Changes to a nanobody against a RelE/ParE family toxin

The target was a bacterial RelE/ParE family toxin of a type II toxin-antitoxin system.

Target sequence: MQAGSLLRRLQQGEKLSMPVSKPMPAIGANCHELRINDKTKNWRIVYRIDDDAIIILEVFEKKTQQTPQRIIETCKKRIKDYDHE

Starting nanobody, numbered sequentially along its chain: QVQLQESGGGLVQPGSSLRLSCAASGFDIDDYDMHWVRQAPGKGPEWVSIIYSYSDFTNYATSVKGRFSISRDNPSKTLYLQMNSLRPEDSAVYYCARSKYVIIGGNGGFSPDYRGQGTQVTVSS

Backbone model:
């Protein structure tokens, strides 16, 4: 499944079973990292599951084995902003 | 102060091309997810395209995929929408918008934190 197709279908209101993902508790509760390999690139989607919504926190190309610390910090800030809204 | 100003709309015939511009001030556009949203008379807002903040990953609504292209120039703080093969159903006011993150589902749906004034695109014979 291409990352663009998944994100487009979600954005347009399709109910989808999310593919298997890695939990990311360092970012927050119910946060996950989803791995999607496109033709030429390895994409990562960091998201949080709420009761009636999915919050897309970052979309990035994986260039190393580990999630960069800058992305973890950005996602934590975005979760904090969202929760204090 | 945050501002977004769209330009480049107009009245064109079917099959024509237009390029919309969105000038941003008061923030750096590479720090935000940037969107194009359109609204036809008597209809609700329709998401058109996104460019994500970190990786410049782009995506499009099914109705415009393959015809429209989003891009940005971070030094000039300008977002673009290239619209090719325009159809009458593309007629709408087009808005650029920013968000810190994308929410899918819930009450807000597509709720950007800032939106511009819009630019009218009319596709008619």
């Amino acid at each position: 499944m291409q990352a663009g197709s998944l994100l487009r279908r979600l954005q347009q209101g399709e109910k989808l079973s999310m593919p298997v993902s890695k939990p990311m508790p360092a970012i927050g509760a119910n946060c996950h990292e989803l791995r999607i390999n496109d033709k030429t690139k390895n994409w990562r989607i960091v998201y949080r599951i709420d009761d009636d919504a999915i919050i897309i926190l970052e979309v990035f190309e994986k260039k190393t084995q580990q999630t960069p610390q800058r992305i973890i910090e950005t996602c934590k800030k975005r979760i904090k902003d969202y929760d204090h809204e | 102060q945050v501002q977004l100003q769209e330009s480049g709309g107009g009245l064109v015939q079917p099959g024509s091309s237009l390029r919309l511009s969105c000038a941003a001030s008061g923030f750096d556009i590479d720090d935000y997810d940037m969107h194009w949203v359109r609204q036809a008379p008597g209809k609700g807002p329709e998401w058109v395209s996104i460019i994500y903040s970190y990786s410049d990953f782009t995506n499009y609504a099914t109705s415009v995929k393959g015809r429209f292209s989003i891009s940005r120039d971070n030094p000039s703080k300008t977002l673009y929408l290239q619209m090719n093969s325009l159809r009458p159903e593309d007629s709408a006011v087009y808005y650029c918008a920013r968000s810190k993150y994308v929410i899918i589902g819930g009450n807000g749906g597509f709720s950007p934190d800032y939106r511009g004034q819009g630019t009218q695109v009319t596709v008619s014979s």

All structures and binding effects described here were computed, not measured.

The first step changed K to N at position 100 and Y to L at position 101, in the binder's CDR3. K100 had formed a salt bridge with target D81, while Y101 lay against target I55, R78 and Y82. The pair greatly weakened predicted affinity. No reliable pose emerged, perhaps because a charge and an aromatic ring were removed together, and the starting design remained the baseline.

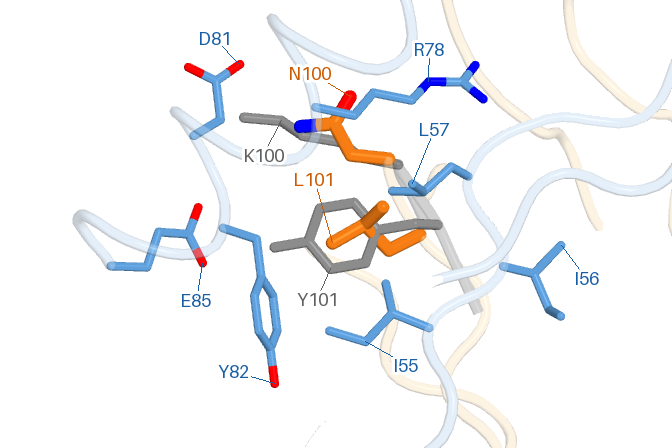
K to N at position 100 and Y to L at position 101, with old side chains gray, new ones orange, and target residues including I55, D81 and Y82 blue. Here and below, any dashes link polar atoms that lie close in one sampled model; the text counts only contacts that most of the models share.

The next step changed K to R at position 100 and G to R at position 105. K100 had paired with target D81, and G105 had only grazed target D52 and A53. Bearing both arginines, the binder was predicted to bind more strongly. R100 formed salt bridges with target D81 and E85, and R105 paired with target D52 and rested on A53, although binder G106 lost its backbone hydrogen bond to D52. Long, positive side chains probably suited these acidic residues. Both changes entered the baseline.

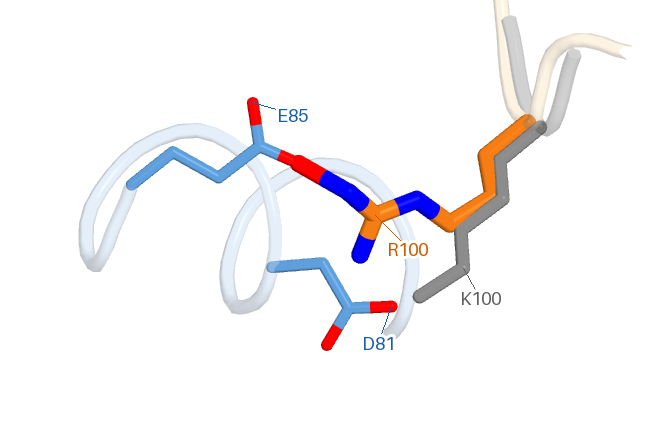
K to R at position 100, with target D81 and E85.

In CDR2, I to T at position 50 was combined with S to L at position 55. I50 had brushed target Q11, while S55 had hydrogen-bonded to the backbone of target V59 and touched F60. Predicted binding decreased sharply, and the complex could not be modelled with confidence. Leucine lacks serine's hydroxyl, but either change could have been responsible.

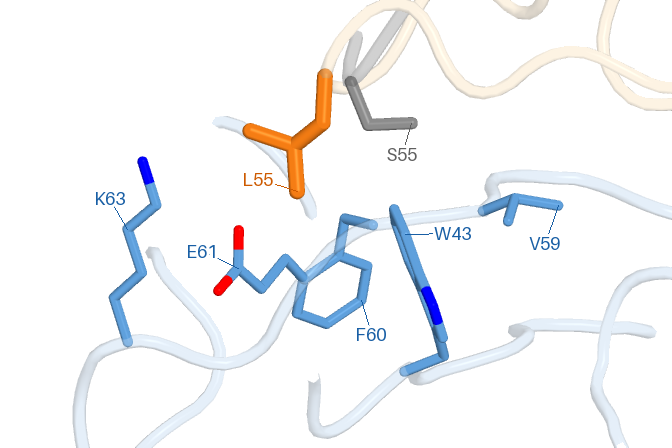
S to L at position 55, laid onto the earlier pose beside target W43, V59 and F60.

Another step changed I to W at position 50 alone, enlarging the residue near target Q11. Against the baseline, modelled binding was far worse. W50 reached target L7, but the binder shifted: its Y52 moved from L7 toward target L57 and E58, and its framework residue W47 left target Q11 and Q12. The indole was probably too bulky for the original arrangement.

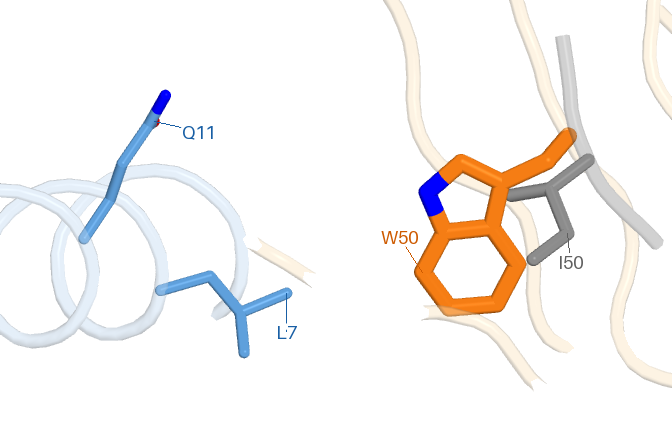
I to W at position 50, with target L7 and Q11.

Next came Y to F at position 52 and N to S at position 59. Y52 had rested on target L7 and V59, and N59 had hydrogen-bonded to target R8 and the G4 backbone. These changes weakened predicted affinity. In a shifted pose, F52 met target I56 and V59, while S59 found no lasting partner. Serine may have been too short to replace the amide, though its effect was not isolated.

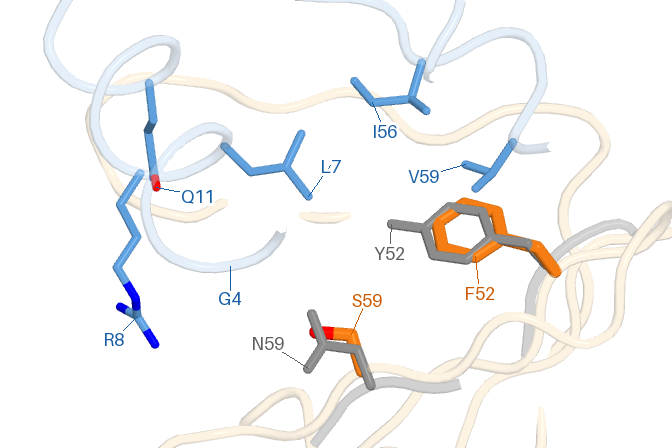
Y to F at position 52 and N to S at position 59, with target G4, L7, R8 and V59.

In CDR3, N to P at position 107 accompanied G to N at position 108. Both old residues had skimmed target G13, and G108 also L10. With these substitutions, the binder was expected to bind less strongly. Neither new residue held a steady contact, and the pose moved. Adding proline and removing glycine may have restricted the loop's shape.

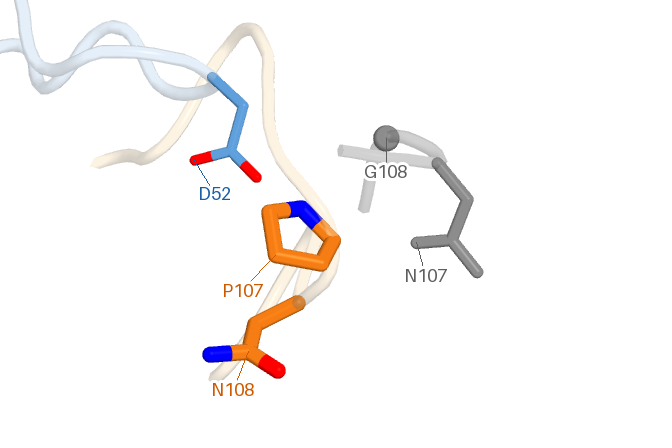
N to P at position 107 and G to N at position 108 near target D52, with the old binder laid onto the new pose.

The following step changed V to T at position 102 and I to T at position 103. V102 had met target I56 through both backbone and side chain, and I103 had leaned on target Y82. The computed result was a decrease in binding. T102 kept only the backbone hydrogen bond, and T103 made just glancing contacts, suggesting that polar hydroxyls suited this hydrophobic surface poorly.

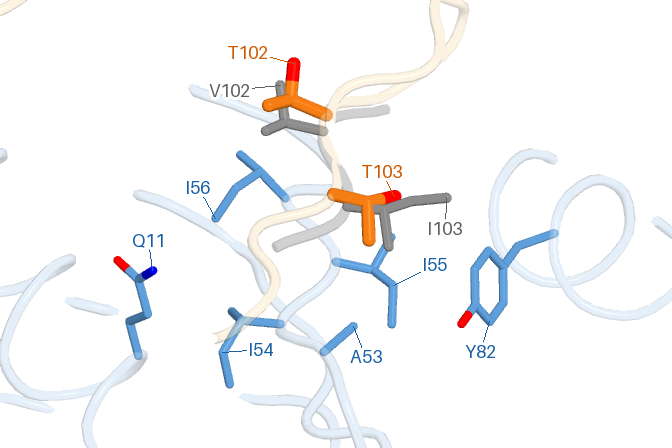
V to T at position 102 and I to T at position 103, with target I55, I56 and Y82.

N to G at position 107 removed a side chain from a residue that scarcely reached target G13. The variant fared far worse than the baseline in the prediction. G107 grazed target D52 in an altered pose, where binder W47 and Y52 lost contacts with the target's N-terminal helix. Position 107 may have mattered through loop conformation more than direct contact.

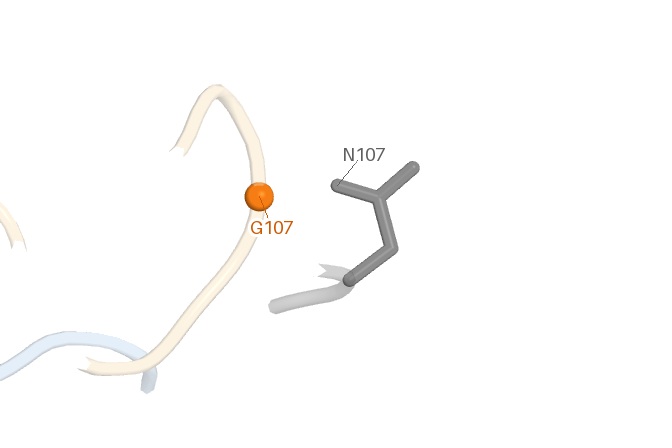
N to G at position 107, with the old binder laid onto the new pose.

F to W at position 57 enlarged a CDR2 ring nestled among target A3, G4, L7, W43 and V59. This greatly reduced predicted affinity. W57 retained target A3, W43 and V59 but lost G4 and L7, and binder W47 came away from target Q11 and Q12. The larger ring apparently could not sit in the same way.

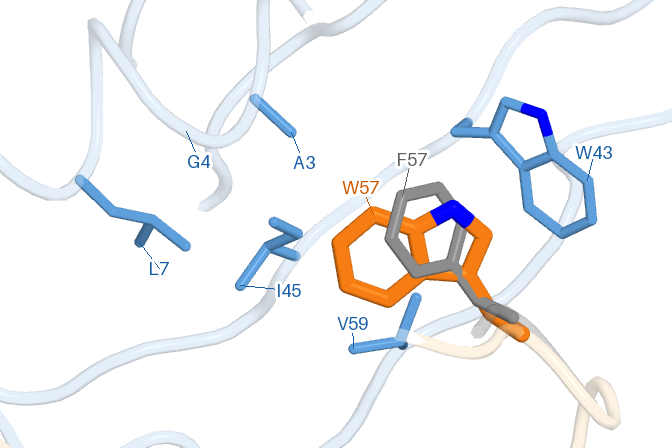
F to W at position 57, with target A3, G4, L7, W43 and V59.

S to R at position 53 replaced a CDR2 serine that had hydrogen-bonded to target E58 and R78. Carrying this arginine, the binder was predicted to bind much less strongly, and no dependable pose was found. A long cation might have crowded the site and repelled target R78.

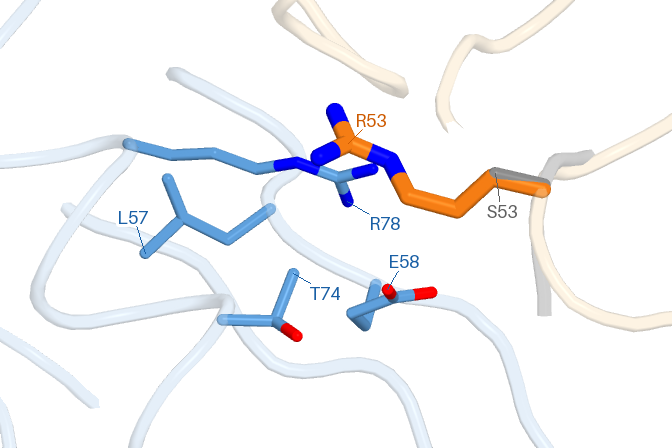
S to R at position 53, laid onto the earlier pose beside target E58 and R78.

H to P at position 35, in CDR1, was paired with I to L at position 104. H35 had lightly touched target Q11, while I104 had lain on target L10 and Q11 and shared a backbone hydrogen bond with I54. Computed binding fell steeply, leaving the binder's placement uncertain. Proline may have disturbed the nanobody's fold, or leucine may have fitted poorly.

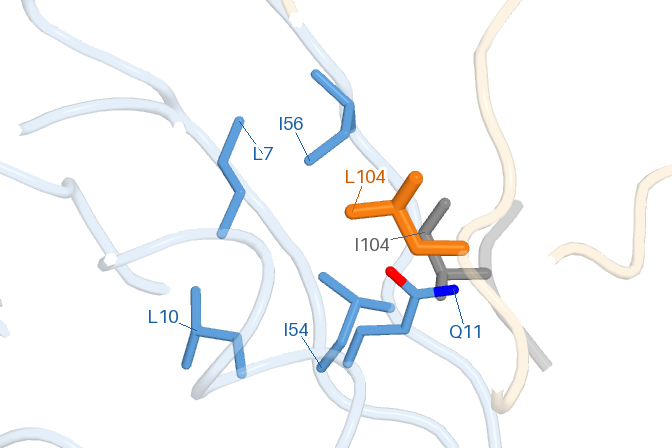
I to L at position 104, with target L10, Q11 and I54.

G to H at position 108 added a ring where glycine had skirted target L10 and G13. Relative to the baseline, predicted binding was worse. The pose shifted, and H108 only brushed target D52, A53 and Y82. As with the earlier asparagine, the loop may have missed glycine's small size or flexibility.

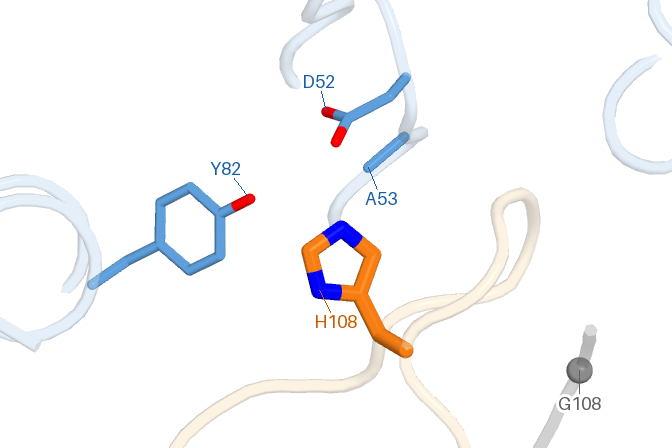
G to H at position 108 near target D52, A53 and Y82, with the old binder laid onto the new pose.

F to V at position 57 came with G to N at position 106. F57 had spanned the target's N-terminal helix and its strand residues W43 and V59, while G106 had grazed target K15 and D52. The combination severely weakened modelled affinity. N106 gained a backbone hydrogen bond to target D52, but V57 lost the helix, as did binder W47. Valine's short reach plausibly contributed.

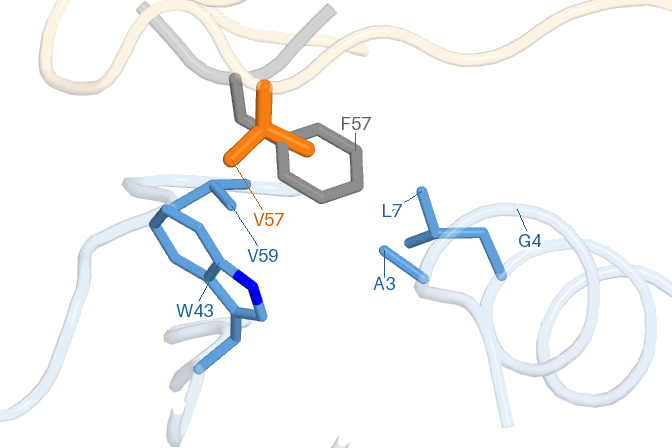
F to V at position 57, with target A3, G4, L7, W43 and V59.

I to V at position 103 shortened the CDR3 side chain resting on target Y82. With valine there, the binder was predicted to bind more strongly. V103 contacted both I55 and Y82 of the target, binder I104 settled against target I54, and binder R105 gained a hydrogen bond to Y82. A smaller but still nonpolar residue seemingly let the loop sit closer. The change joined both arginines in the baseline.

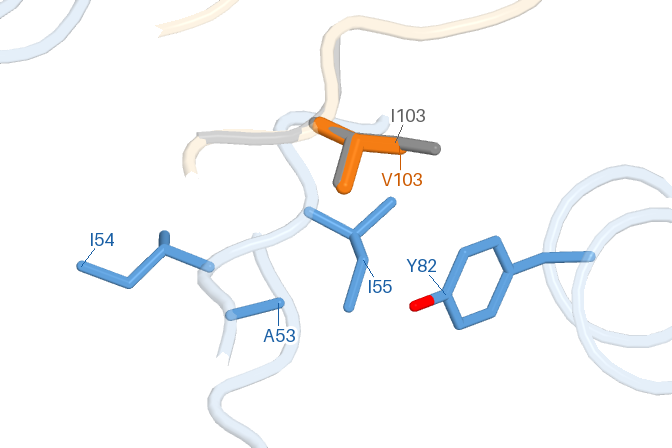
I to V at position 103, with target A53, I54, I55 and Y82.

Y to F at position 101 removed a hydroxyl that had hydrogen-bonded to target E85. The predicted effect was a large decrease in binding. F101 still lay against target I55, R78 and Y82, but binder I104 and R105 lost their packing against target I54 and A53, respectively. The hydroxyl may have helped position the whole loop.

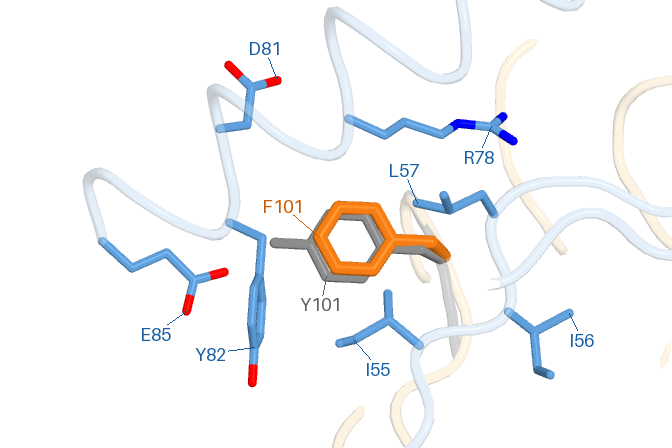
Y to F at position 101, with target I55, R78, Y82 and E85.

D to G at position 31, in CDR1, was combined with F to Y at position 57. D31 had hardly touched target R78, and F57 had occupied the hollow beside target L7. Modelled binding was worse than the baseline's. G31 stayed peripheral, and Y57 kept most ring contacts while hydrogen-bonding to the target G4 backbone. Binder G109 lost a backbone bond to target Q11, but the local contacts did not clearly explain the result.

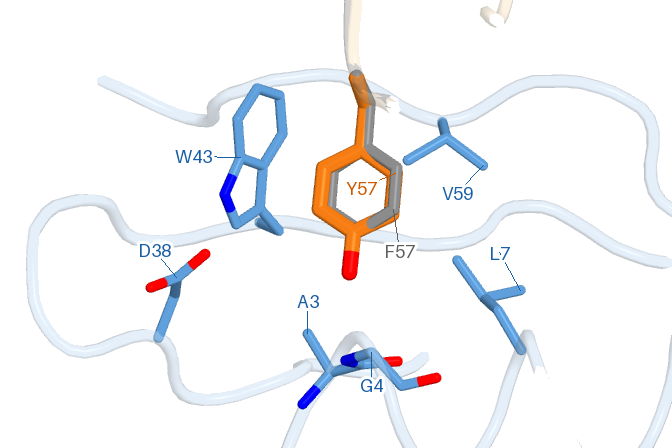
F to Y at position 57, with target G4, L7, W43 and V59.

R to Y at position 105 replaced the arginine that had paired with target D52, rested on A53 and hydrogen-bonded to Y82. This lowered predicted affinity. Y105 kept only the contact with A53. Binder G106 regained its backbone bond to target D52, which apparently could not make up for arginine's polar interactions.

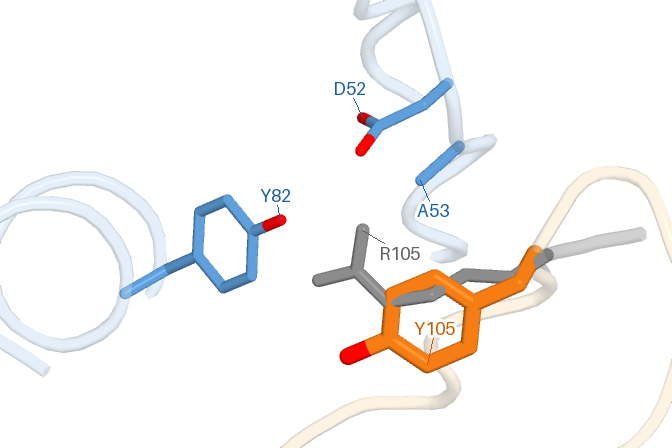
R to Y at position 105, with target D52, A53 and Y82.

F to A at position 57 removed the ring from among target A3, G4, L7, W43 and V59. Bearing alanine, the binder was expected to bind less strongly. A57 reached only target W43, probably leaving the hollow underfilled, although this cost less than tryptophan had.

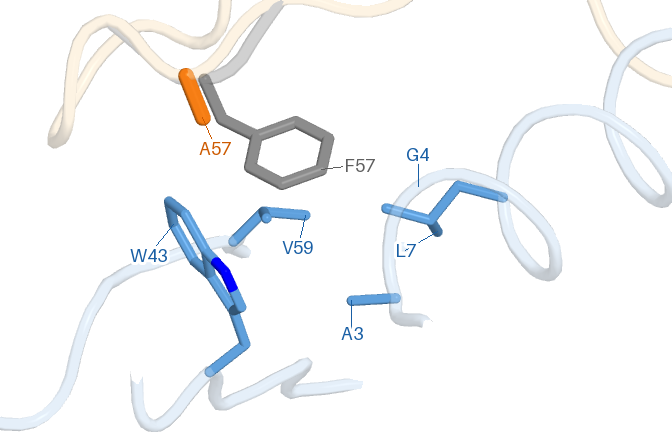
F to A at position 57, with target A3, G4, L7, W43 and V59.

V to I at position 102 was joined by G to R at position 106. V102 had lain against target I56, and G106 had skimmed target G13 and K15. Computed binding dropped sharply. I102 kept valine's contacts and R106 made a backbone hydrogen bond to target D52, yet binder W47 and Y52 lost their hold on the N-terminal helix. Extra bulk at either position may have unsettled that side of the interface.

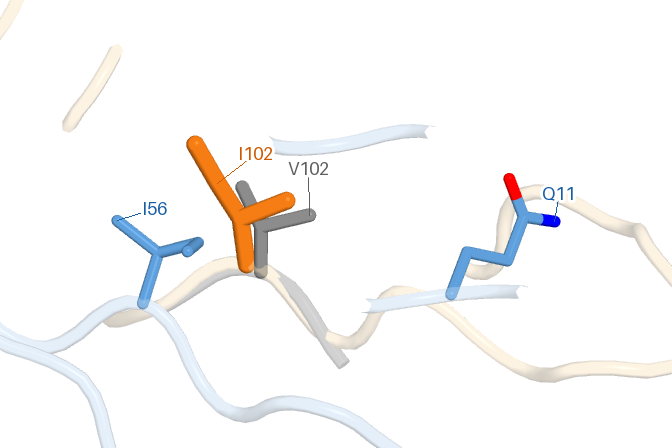
V to I at position 102, with target Q11 and I56.

The best design overall carried K to R at position 100, I to V at position 103 and G to R at position 105. It was predicted to bind far better than the start, with moderate confidence in the modelled interface.

Final sequence: QVQLQESGGGLVQPGSSLRLSCAASGFDIDDYDMHWVRQAPGKGPEWVSIIYSYSDFTNYATSVKGRFSISRDNPSKTLYLQMNSLRPEDSAVYYCARSRYVVIRGNGGFSPDYRGQGTQVTVSS

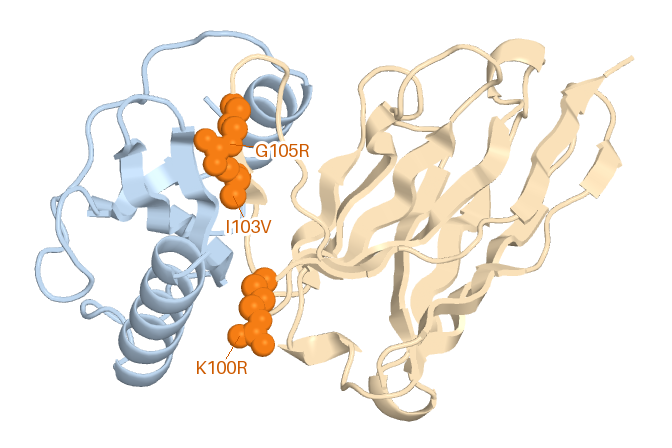
The final complex, with the target pale blue, the binder pale orange and the side chains that differ from the start as orange spheres.

The predictions favored a CDR3 whose backbone paired with the target strand at I54 and I56, presenting nonpolar V102, V103 and I104. Around that core they favored Y101, with its hydroxyl directed at target E85, and arginines at positions 100 and 105 facing target D81 and D52. Of these arginines, only R105 was tested separately.

In CDR2, the predictions favored phenylalanine at position 57 between the target's helix and strands, small polar S53 and, less certainly, hydrogen-bonding S55 and N59. Binder W47 and Y52 lay against the target's N-terminal helix, contacts that many poorer variants lost. The models argued against added bulk at positions 50, 53 and 57, paired threonines at 102 and 103, and replacing N107 or G108, even though these loop residues hardly met the target.